# Nanobody mutants against a VapC family toxin

The target was a bacterial VapC family toxin from a type II toxin-antitoxin system.

Target sequence: MYLLDTNIISELRKRDRANPGVTRFFRQIAEEEVITYLSVITIGELRRGVDIIQYRGDVTQAKSLETWLQIIIDRYAENILDFGREEAQIWGRLRVPHPKNALDKQIAATALIYDLTLVTRNIKDFTATGVSLLNPFE

Starting nanobody, numbered sequentially along the chain: QVQLVESGGGLVQPGGSLRLSCAASRSNISDLDVGWYRQAPGKERESVASHTLTGDIEYADSVKGRFTISRDNAKNTVYLQMNSLKPEDTAVYYCTTFDIMKYTRSWGQGTQVTVSS

Computed backbone of the complex, before any changes:
């Protein structure tokens, strides 16, 4: 079972024009009926992305991204994983001795709690966390 | 599996108009991206128009300002209004859908459009 990082969801927005490795990944998980999850932190990052574009005044793009975010929330509704007290304990441990990448480490804590493979382009940001990783871009 | 059936193709003179329809069944198009592709003899199938779930509409440069894609979710139908038709628009036109969650693209059988004097 997989936990999808923000960059995978952003690539999914391209549909079948996405990176060929990402396209193969999504075809495979659809054919095999593999369960996929999102972190609530990823929902927050997607909301931040929409609101930055709105703040810059690109109303058309902000509307498109808003609609995309609602599609993701609706389609993953049952599989959006909350960040609770158990994840918070792991998250605290992951930031010692190195506090960098705090948001990425929240997503890693969720993956560790649920024993999920984290799917991401940014393997290097997660290697010290002990989370199982997959980079479909490669 | 969504099933797609195109209609409204035919023979038309240059400068004329046609409206293509695509009736969908076995799935609701409200859950799908929709679009039109075309394939001229000896050429690769090419995108003509797309209408995503996010409300984005895109056209090929060769048809901008002449073609309009629309959908009617209540009728489960996709449309392509084609105005100011040119001989270069002669092709088989295919309705297509994409299900983002199942990562599945479906195609209709195609309808012939011929623009000739």
């Amino acid at each position: 079972m997989y936990l999808l990082d923000t960059n995978i969801i952003s690539e999914l927005r391209k549909r079948d024009r996405a990176n060929p490795g990402v396209t193969r990944f999504f075809r495979q998980i659809a054919e095999e009926e593999v369960i996929t999850y999102l972190s609530v932190i990823t929902i927050g990052e997607l909301r931040r992305g929409v609101d930055i574009i709105q703040y810059r005044g690109d109303v058309t793009q902000a509307k498109s991204l808003e609609t995309w975010l609602q599609i993701i929330i609706d389609r993953y509704a049952e599989n959006i994983l909350d960040f609770g007290r158990e994840e918070a304990q792991i998250w605290g441990r992951l930031r010692v001795p190195h506090p960098k990448n705090a948001l990425d480490k929240q997503i890693a804590a969720t993956a560790l709690i649920y024993d999920l493979t984290l799917v991401t382009r940014n393997i290097k940001d997660f290697t010290a966390t002990g989370v199982s990783l997959l980079n479909p871009f490669e | 599996q969504v099933q797609l059936v195109e209609s409204g193709g035919g023979l038309v003179q240059p400068g004329g108009s046609l409206r293509l329809s695509c009736a969908a069944s076995r799935s609701n198009i409200s859950d799908l991206d929709v679009g039109w592709y075309r394939q001229a003899p000896g050429k690769e199938r090419e995108s003509v128009a797309s209408h995503t779930l996010t409300g984005d509409i895109e056209y090929a440069d060769s048809v901008k300002g002449r073609f309009t894609i629309s959908r009617d979710n209540a009728k489960n139908t996709v449309y392509l209004q084609m105005n100011s038709l040119k001989p270069e628009d002669t092709a088989v036109y295919y309705c297509t859908t994409f299900d983002i969650m199942k990562y599945t693209r479906s195609w209709g059988q195609g309808t012939q459009v011929t623009v000739s004097s």

All structures and effects on binding described here were computed, and none has been tested by experiment.

## 1. F98S/Y103S

The CDR3 mutant F98S/Y103S was less likely to bind, by the model, than the starting nanobody. Binder F98 had rested against target R15 and D16. Binder Y103 had touched target L12, R15, T23, F26 and R27, with hydrogen bonds to T23 and the R15 backbone. The mutant could not be placed reliably, so its contacts were unknown. Losing both rings probably removed useful surface, but their contributions could not be separated. The starting nanobody remained the working design.

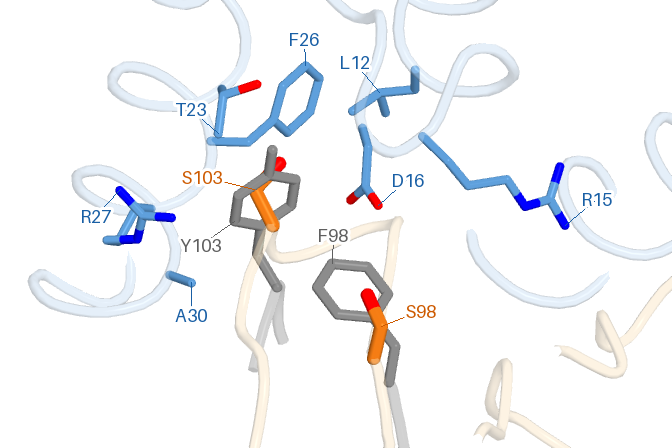
Binder mutations F98S/Y103S, with old side chains in gray, new ones in orange and target residues, including L12, R15, D16, T23 and F26, in blue. Throughout, dashed lines are the polar contacts of just the one model drawn; the text counts only contacts that most of the models share.

## 2. T54S/I100L

Computed binding went down sharply with T54S/I100L, and the pair was discarded. Binder T54, in CDR2, had lain against target T67 and W68, while I100, in CDR3, had met target L12, R15 and W68. No dependable binding geometry emerged for the mutant. Both mutations were conservative, but each removed a β-branched side chain next to target W68, so the fit there may have depended on shape.

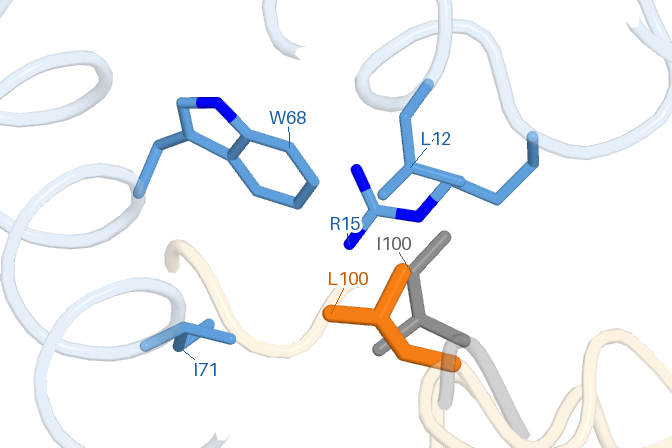
Binder I100L near target L12, R15, W68 and I71, with the mutant superimposed on the earlier pose.

## 3. T52S/D56H

The calculation strongly disfavored T52S/D56H in CDR2. Binder T52 had only grazed target R15, whereas D56 had formed a salt bridge with target R13 and a hydrogen bond with S64. The mutant's position on the target was uncertain. Histidine lacks the negative charge needed for that salt bridge, making D56H a plausible cause, although it was not tested alone. Neither mutation was kept.

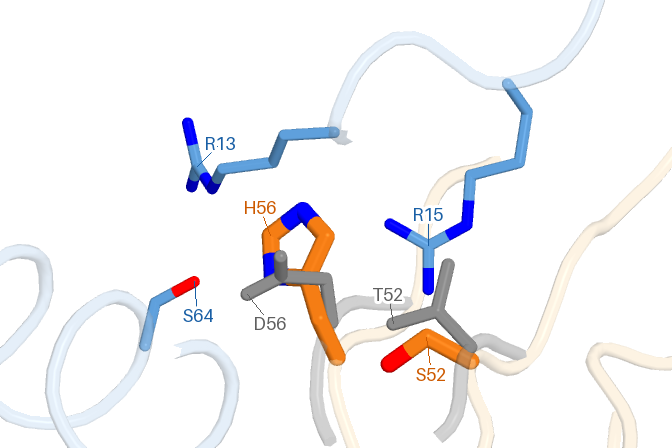
Binder T52S/D56H near target R13, R15 and S64, with the mutant overlaid on the earlier pose.

## 4. L53E

L53E was predicted to be damaging and was dropped. Binder L53, in CDR2, had made hydrophobic contact with I71 on a target helix, which the glutamate scarcely reached. A carboxylate is a poor partner for an aliphatic side chain, and this single mutation suggested that the site was better served by a nonpolar residue.

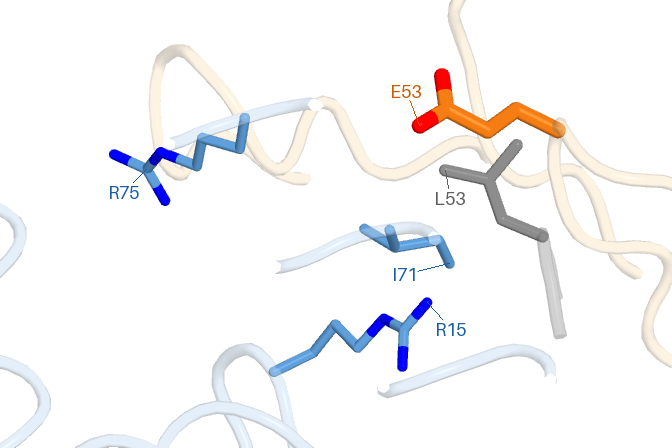
Binder L53E with target R15, I71 and R75.

## 5. D31I/D33Q

The CDR1 mutant D31I/D33Q was much less likely to bind, by the model. Binder D31 had made no persistent target contact, but D33 had formed a salt bridge with R15 in a target loop. The mutant yielded no trustworthy complex. Neutralizing D33 offered the more direct explanation, though an effect of D31I on the shape of CDR1 could not be excluded. Both aspartates were retained.

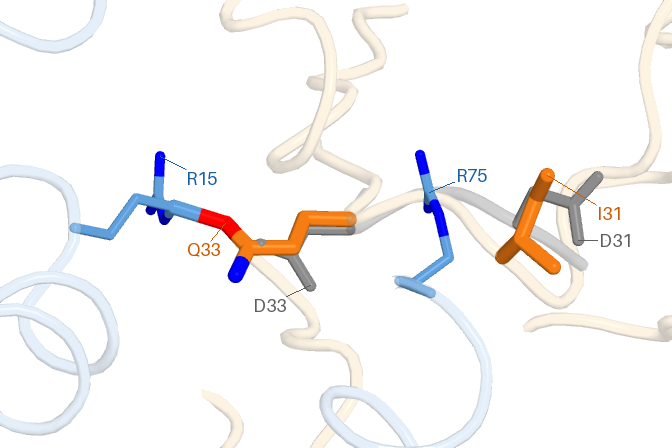
Binder D31I/D33Q with target R15 and R75.

## 6. D33R/L53F

With D33R/L53F, computed binding went down, and the working design was again unchanged. The mutations replaced the binder's salt-bridge partner for target R15 and the leucine against target I71. The model could not settle on a placement for this mutant. An arginine at 33 would be expected to repel R15, consistent with a preference for acid there, while the effect of the bulkier F53 remained unresolved.

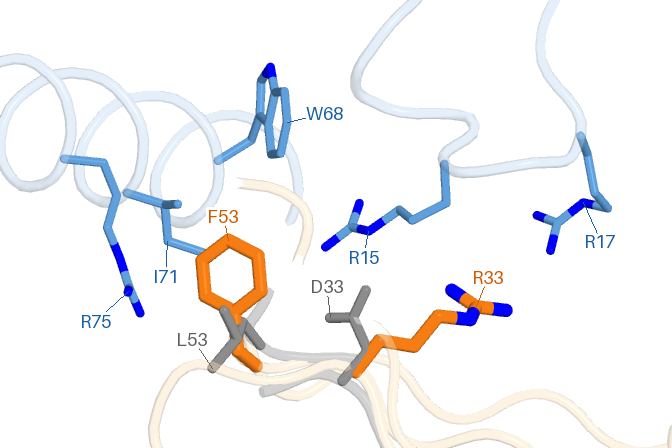
Binder D33R/L53F near target R15, I71 and R75, with the mutant superimposed on the earlier pose.

## 7. L53I/M101F

L53I/M101F was predicted to be advantageous and became the working design. Binder I53 preserved the contact with target I71. In CDR3, M101 had touched only target R75, whereas F101 also reached L12, W68, I71 and I72. Elsewhere, binder D33 and T52 settled against target R15 and K102 against A30, while F98 lost contact with target D16 and Y103 with F26.

The ring appeared to cover a hydrophobic helical surface that methionine had left largely unused. This was a likely source of the gain, although L53I may have contributed.

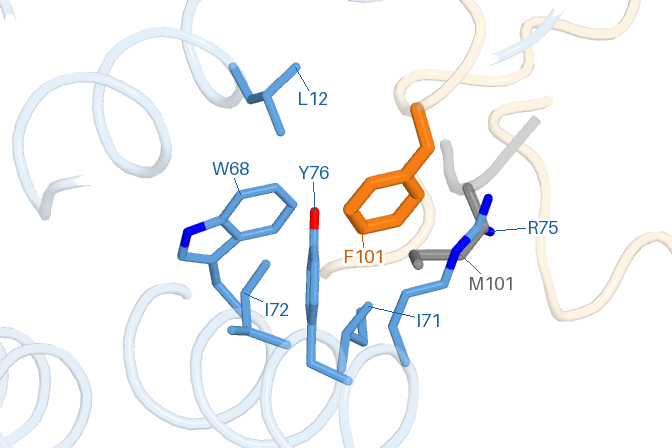
Binder M101F with target L12, W68, I71, I72, R75 and Y76.

## 8. T52Y/F101W

The calculation favored T52Y/F101W, and both mutations were carried forward. Binder Y52 lay against target R15, as the threonine had. W101 kept the contacts with target L12, I71, I72 and R75, but not W68. Binder Y103 regained target F26, while I100 lost L12 and D33 fitted less closely against R15.

The contacts alone did not explain the gain. Tyrosine can offer arginine a cation–π partner, and tryptophan can bury more surface than phenylalanine, so either mutation could have helped.

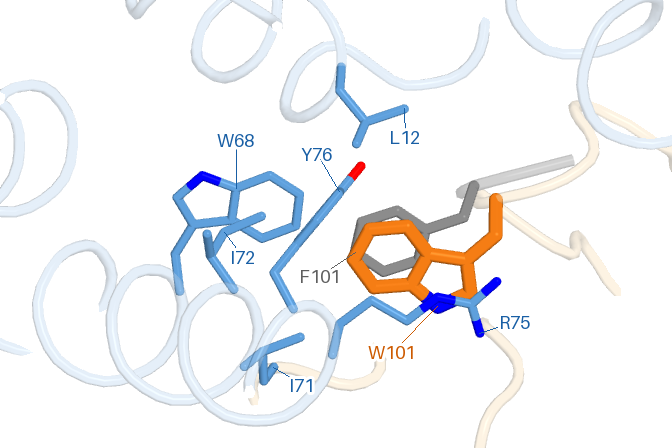
Binder F101W with target L12, W68, I71, I72, R75 and Y76.

## 9. Y103F

Y103F was predicted to be tolerated, with no clear gain, and was not adopted. In the working design, binder Y103 had hydrogen-bonded to the backbone of target L12 and R15. F103 lost these bonds and the side-chain contact with R27, but still touched target L12, R15, A18, T23 and F26, and its backbone still bonded to R27. Binder F98 regained target D16. The hydroxyl therefore seemed dispensable, perhaps because its bonds only repaid the cost of removing it from water.

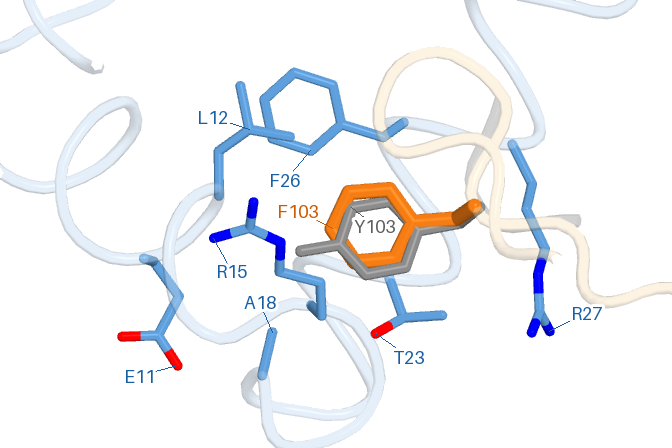
Binder Y103F with target L12, R15, A18, T23, F26 and R27.

## 10. F98Y/W101F

Computed binding fell with F98Y/W101F, which was rejected. Binder Y98 touched target R15 as F98 had, and F101 retained target L12, I71, I72 and R75 while adding Y76. Binder Y103 lost its hydrogen bond to the target L12 backbone. These small shifts gave no clear explanation. The result was compatible with a preference for tryptophan at 101, but the added hydroxyl at 98 could also have been responsible.

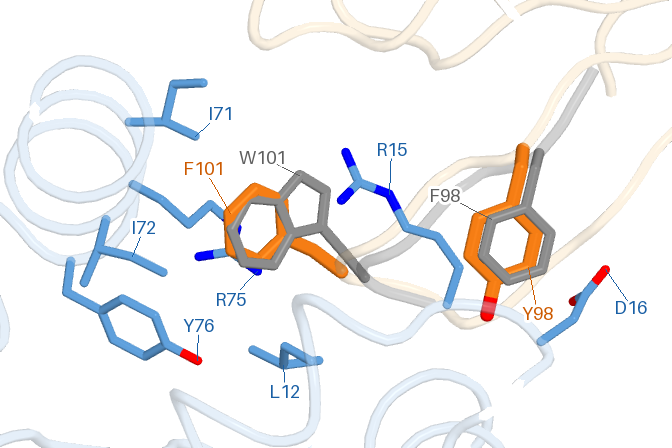
Binder F98Y/W101F with target L12, R15, D16, I71, I72, R75 and Y76.

## 11. I100T/Y103S

I100T/Y103S left computed binding about level, and the working design stood. Binder T100 kept target W68 and exchanged R15 for L12. S103 retained only a contact with target T23 and its backbone hydrogen bond to R27, giving up the rest of the tyrosine's footprint. Binder D33 drew closer to target R15, and F98 to D16.

The contacts did not readily explain why so large a loss was tolerated. Threonine preserved β-branching at 100, and the other adjustments may have compensated. At least in this background, position 103 did not require a ring.

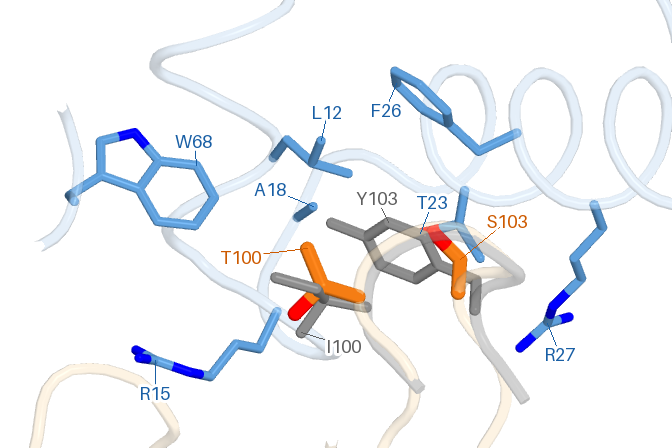
Binder I100T/Y103S with target L12, R15, A18, T23, F26, R27 and W68.

## 12. F98Q

By the model, F98Q was about as likely to bind as the working design, and it was not carried forward. Binder F98 had leaned on target R15, whereas Q98 hydrogen-bonded to the neighboring D16. Binder Y103 also lost contact with target A18. The new polar interaction may have offset the missing ring, suggesting that this charged target loop could be engaged in either way.

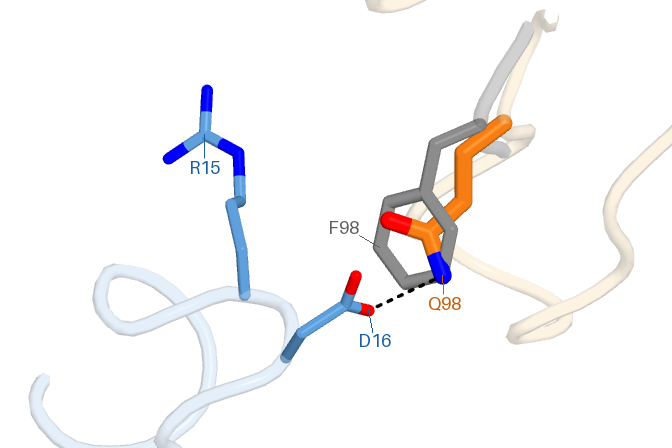
Binder F98Q with target R15 and D16.

## 13. Y103L

Computed binding went up with Y103L, which became the working design. Binder L103 gave up the tyrosine's hydrogen bonds to the target backbone and its side-chain contact with R27. It kept target L12, R15, A18, T23 and F26, newly reached V22, and preserved its own backbone bond to R27. Binder T104 gained a hydrogen bond to target R27, and F98 regained D16.

Since phenylalanine and serine (the latter alongside I100T) had been roughly neutral, the gain probably reflected leucine's particular shape more than hydrophobicity alone. Its branched tip may have fitted the recess near V22 better than a flat ring.

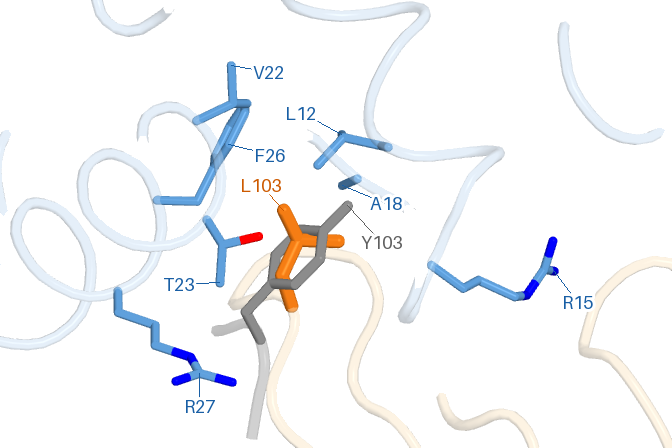
Binder Y103L with target L12, R15, A18, V22, T23, F26 and R27.

## 14. S30G

The calculation was essentially indifferent to S30G in CDR1. Neither serine nor glycine at this binder position made lasting contact with the target, and any added loop flexibility had no evident effect. The serine was retained.

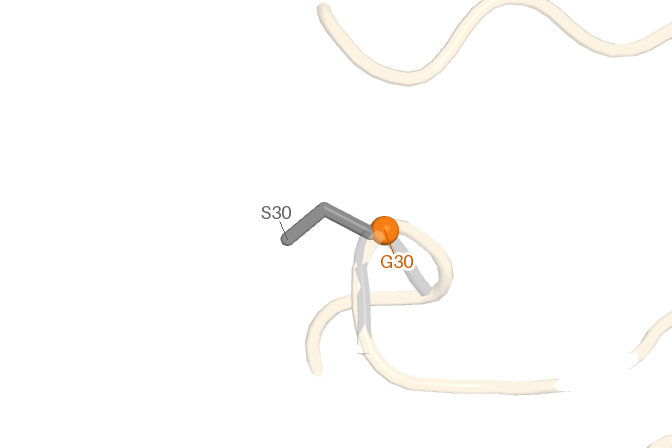
Binder S30G, with no target residue close enough to be drawn.

## 15. F98S

F98S alone was disfavored by the calculation and was not kept. Binder F98 had covered target R15 and D16, whereas S98 held no stable target contact. The hydrogen bond from binder T104 to target R27 also disappeared. Serine was probably too short either to replace the ring or to reach D16 as glutamine had. This mutation may thus have contributed to the predicted loss in the first mutant.

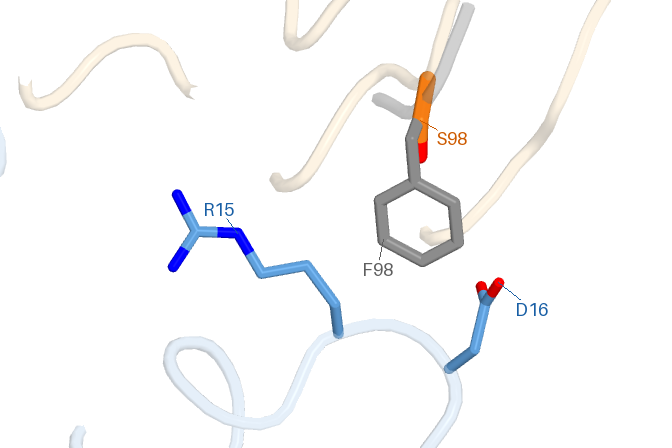
Binder F98S with target R15 and D16.

## 16. D56S/R105I

D56S/R105I was predicted to be severely damaging and was discarded. In the working design, binder D56 had hydrogen-bonded to target S64, and R105, in CDR3, had formed a salt bridge with target D16. The mutant adopted a different pose, with S56 just brushing target P20 and I105 lying against target A30 and E31. The original polar pairs may have helped orient the nanobody, although neither mutation was tested separately.

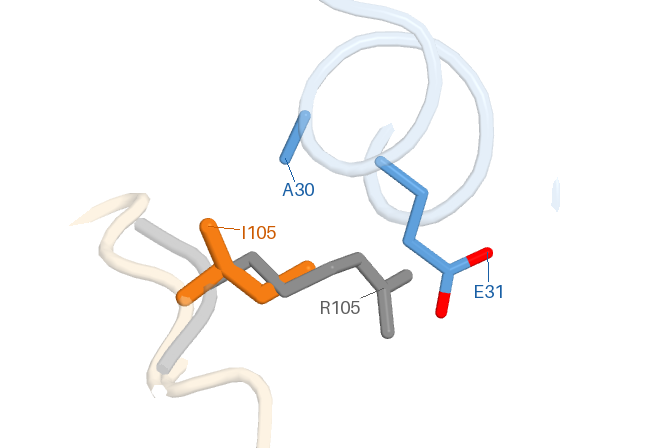
Binder R105I near target A30 and E31, with the previous binder superimposed on the new pose.

## Final design and predicted preferences

The best design overall carried T52Y/L53I/M101W/Y103L. By the model, it was far more likely to bind than the starting nanobody, and its interface was predicted with confidence.

Final sequence: QVQLVESGGGLVQPGGSLRLSCAASRSNISDLDVGWYRQAPGKERESVASHYITGDIEYADSVKGRFTISRDNAKNTVYLQMNSLKPEDTAVYYCTTFDIWKLTRSWGQGTQVTVSS

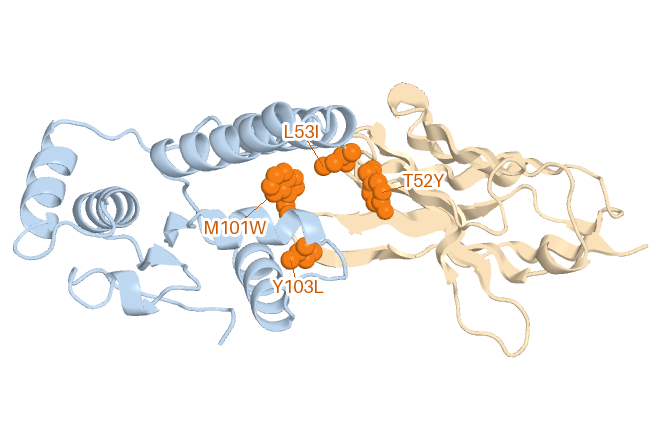
The final complex, with the target in pale blue, the binder in pale orange and side chains that differ from the start as orange spheres.

The predictions favored hydrophobic CDR3 side chains against the target's helices. Binder position 101 suited a large aromatic over target L12, I71, I72 and R75, although tryptophan was never tested in isolation. Position 103 suited leucine among target L12, A18, V22, T23 and F26, the clearest gain from a single mutation. Alongside these, the favored arrangement had an aliphatic residue at 53 against target I71, and β-branched residues at 54 and 100 beside W68.

Around the target's R15–D16 loop, the predictions supported binder D33 and R105 as complementary charges, Y52 against R15, and a residue at 98 long enough to reach the loop, such as phenylalanine or glutamine. Binder D56 and T104 supplied hydrogen bonds to target S64 and R27.

The calculations argued most directly against glutamate at 53 and serine at 98. They also disfavored every mutant that replaced D33, D56 or R105, as well as T54S/I100L, though that evidence came only from paired mutations.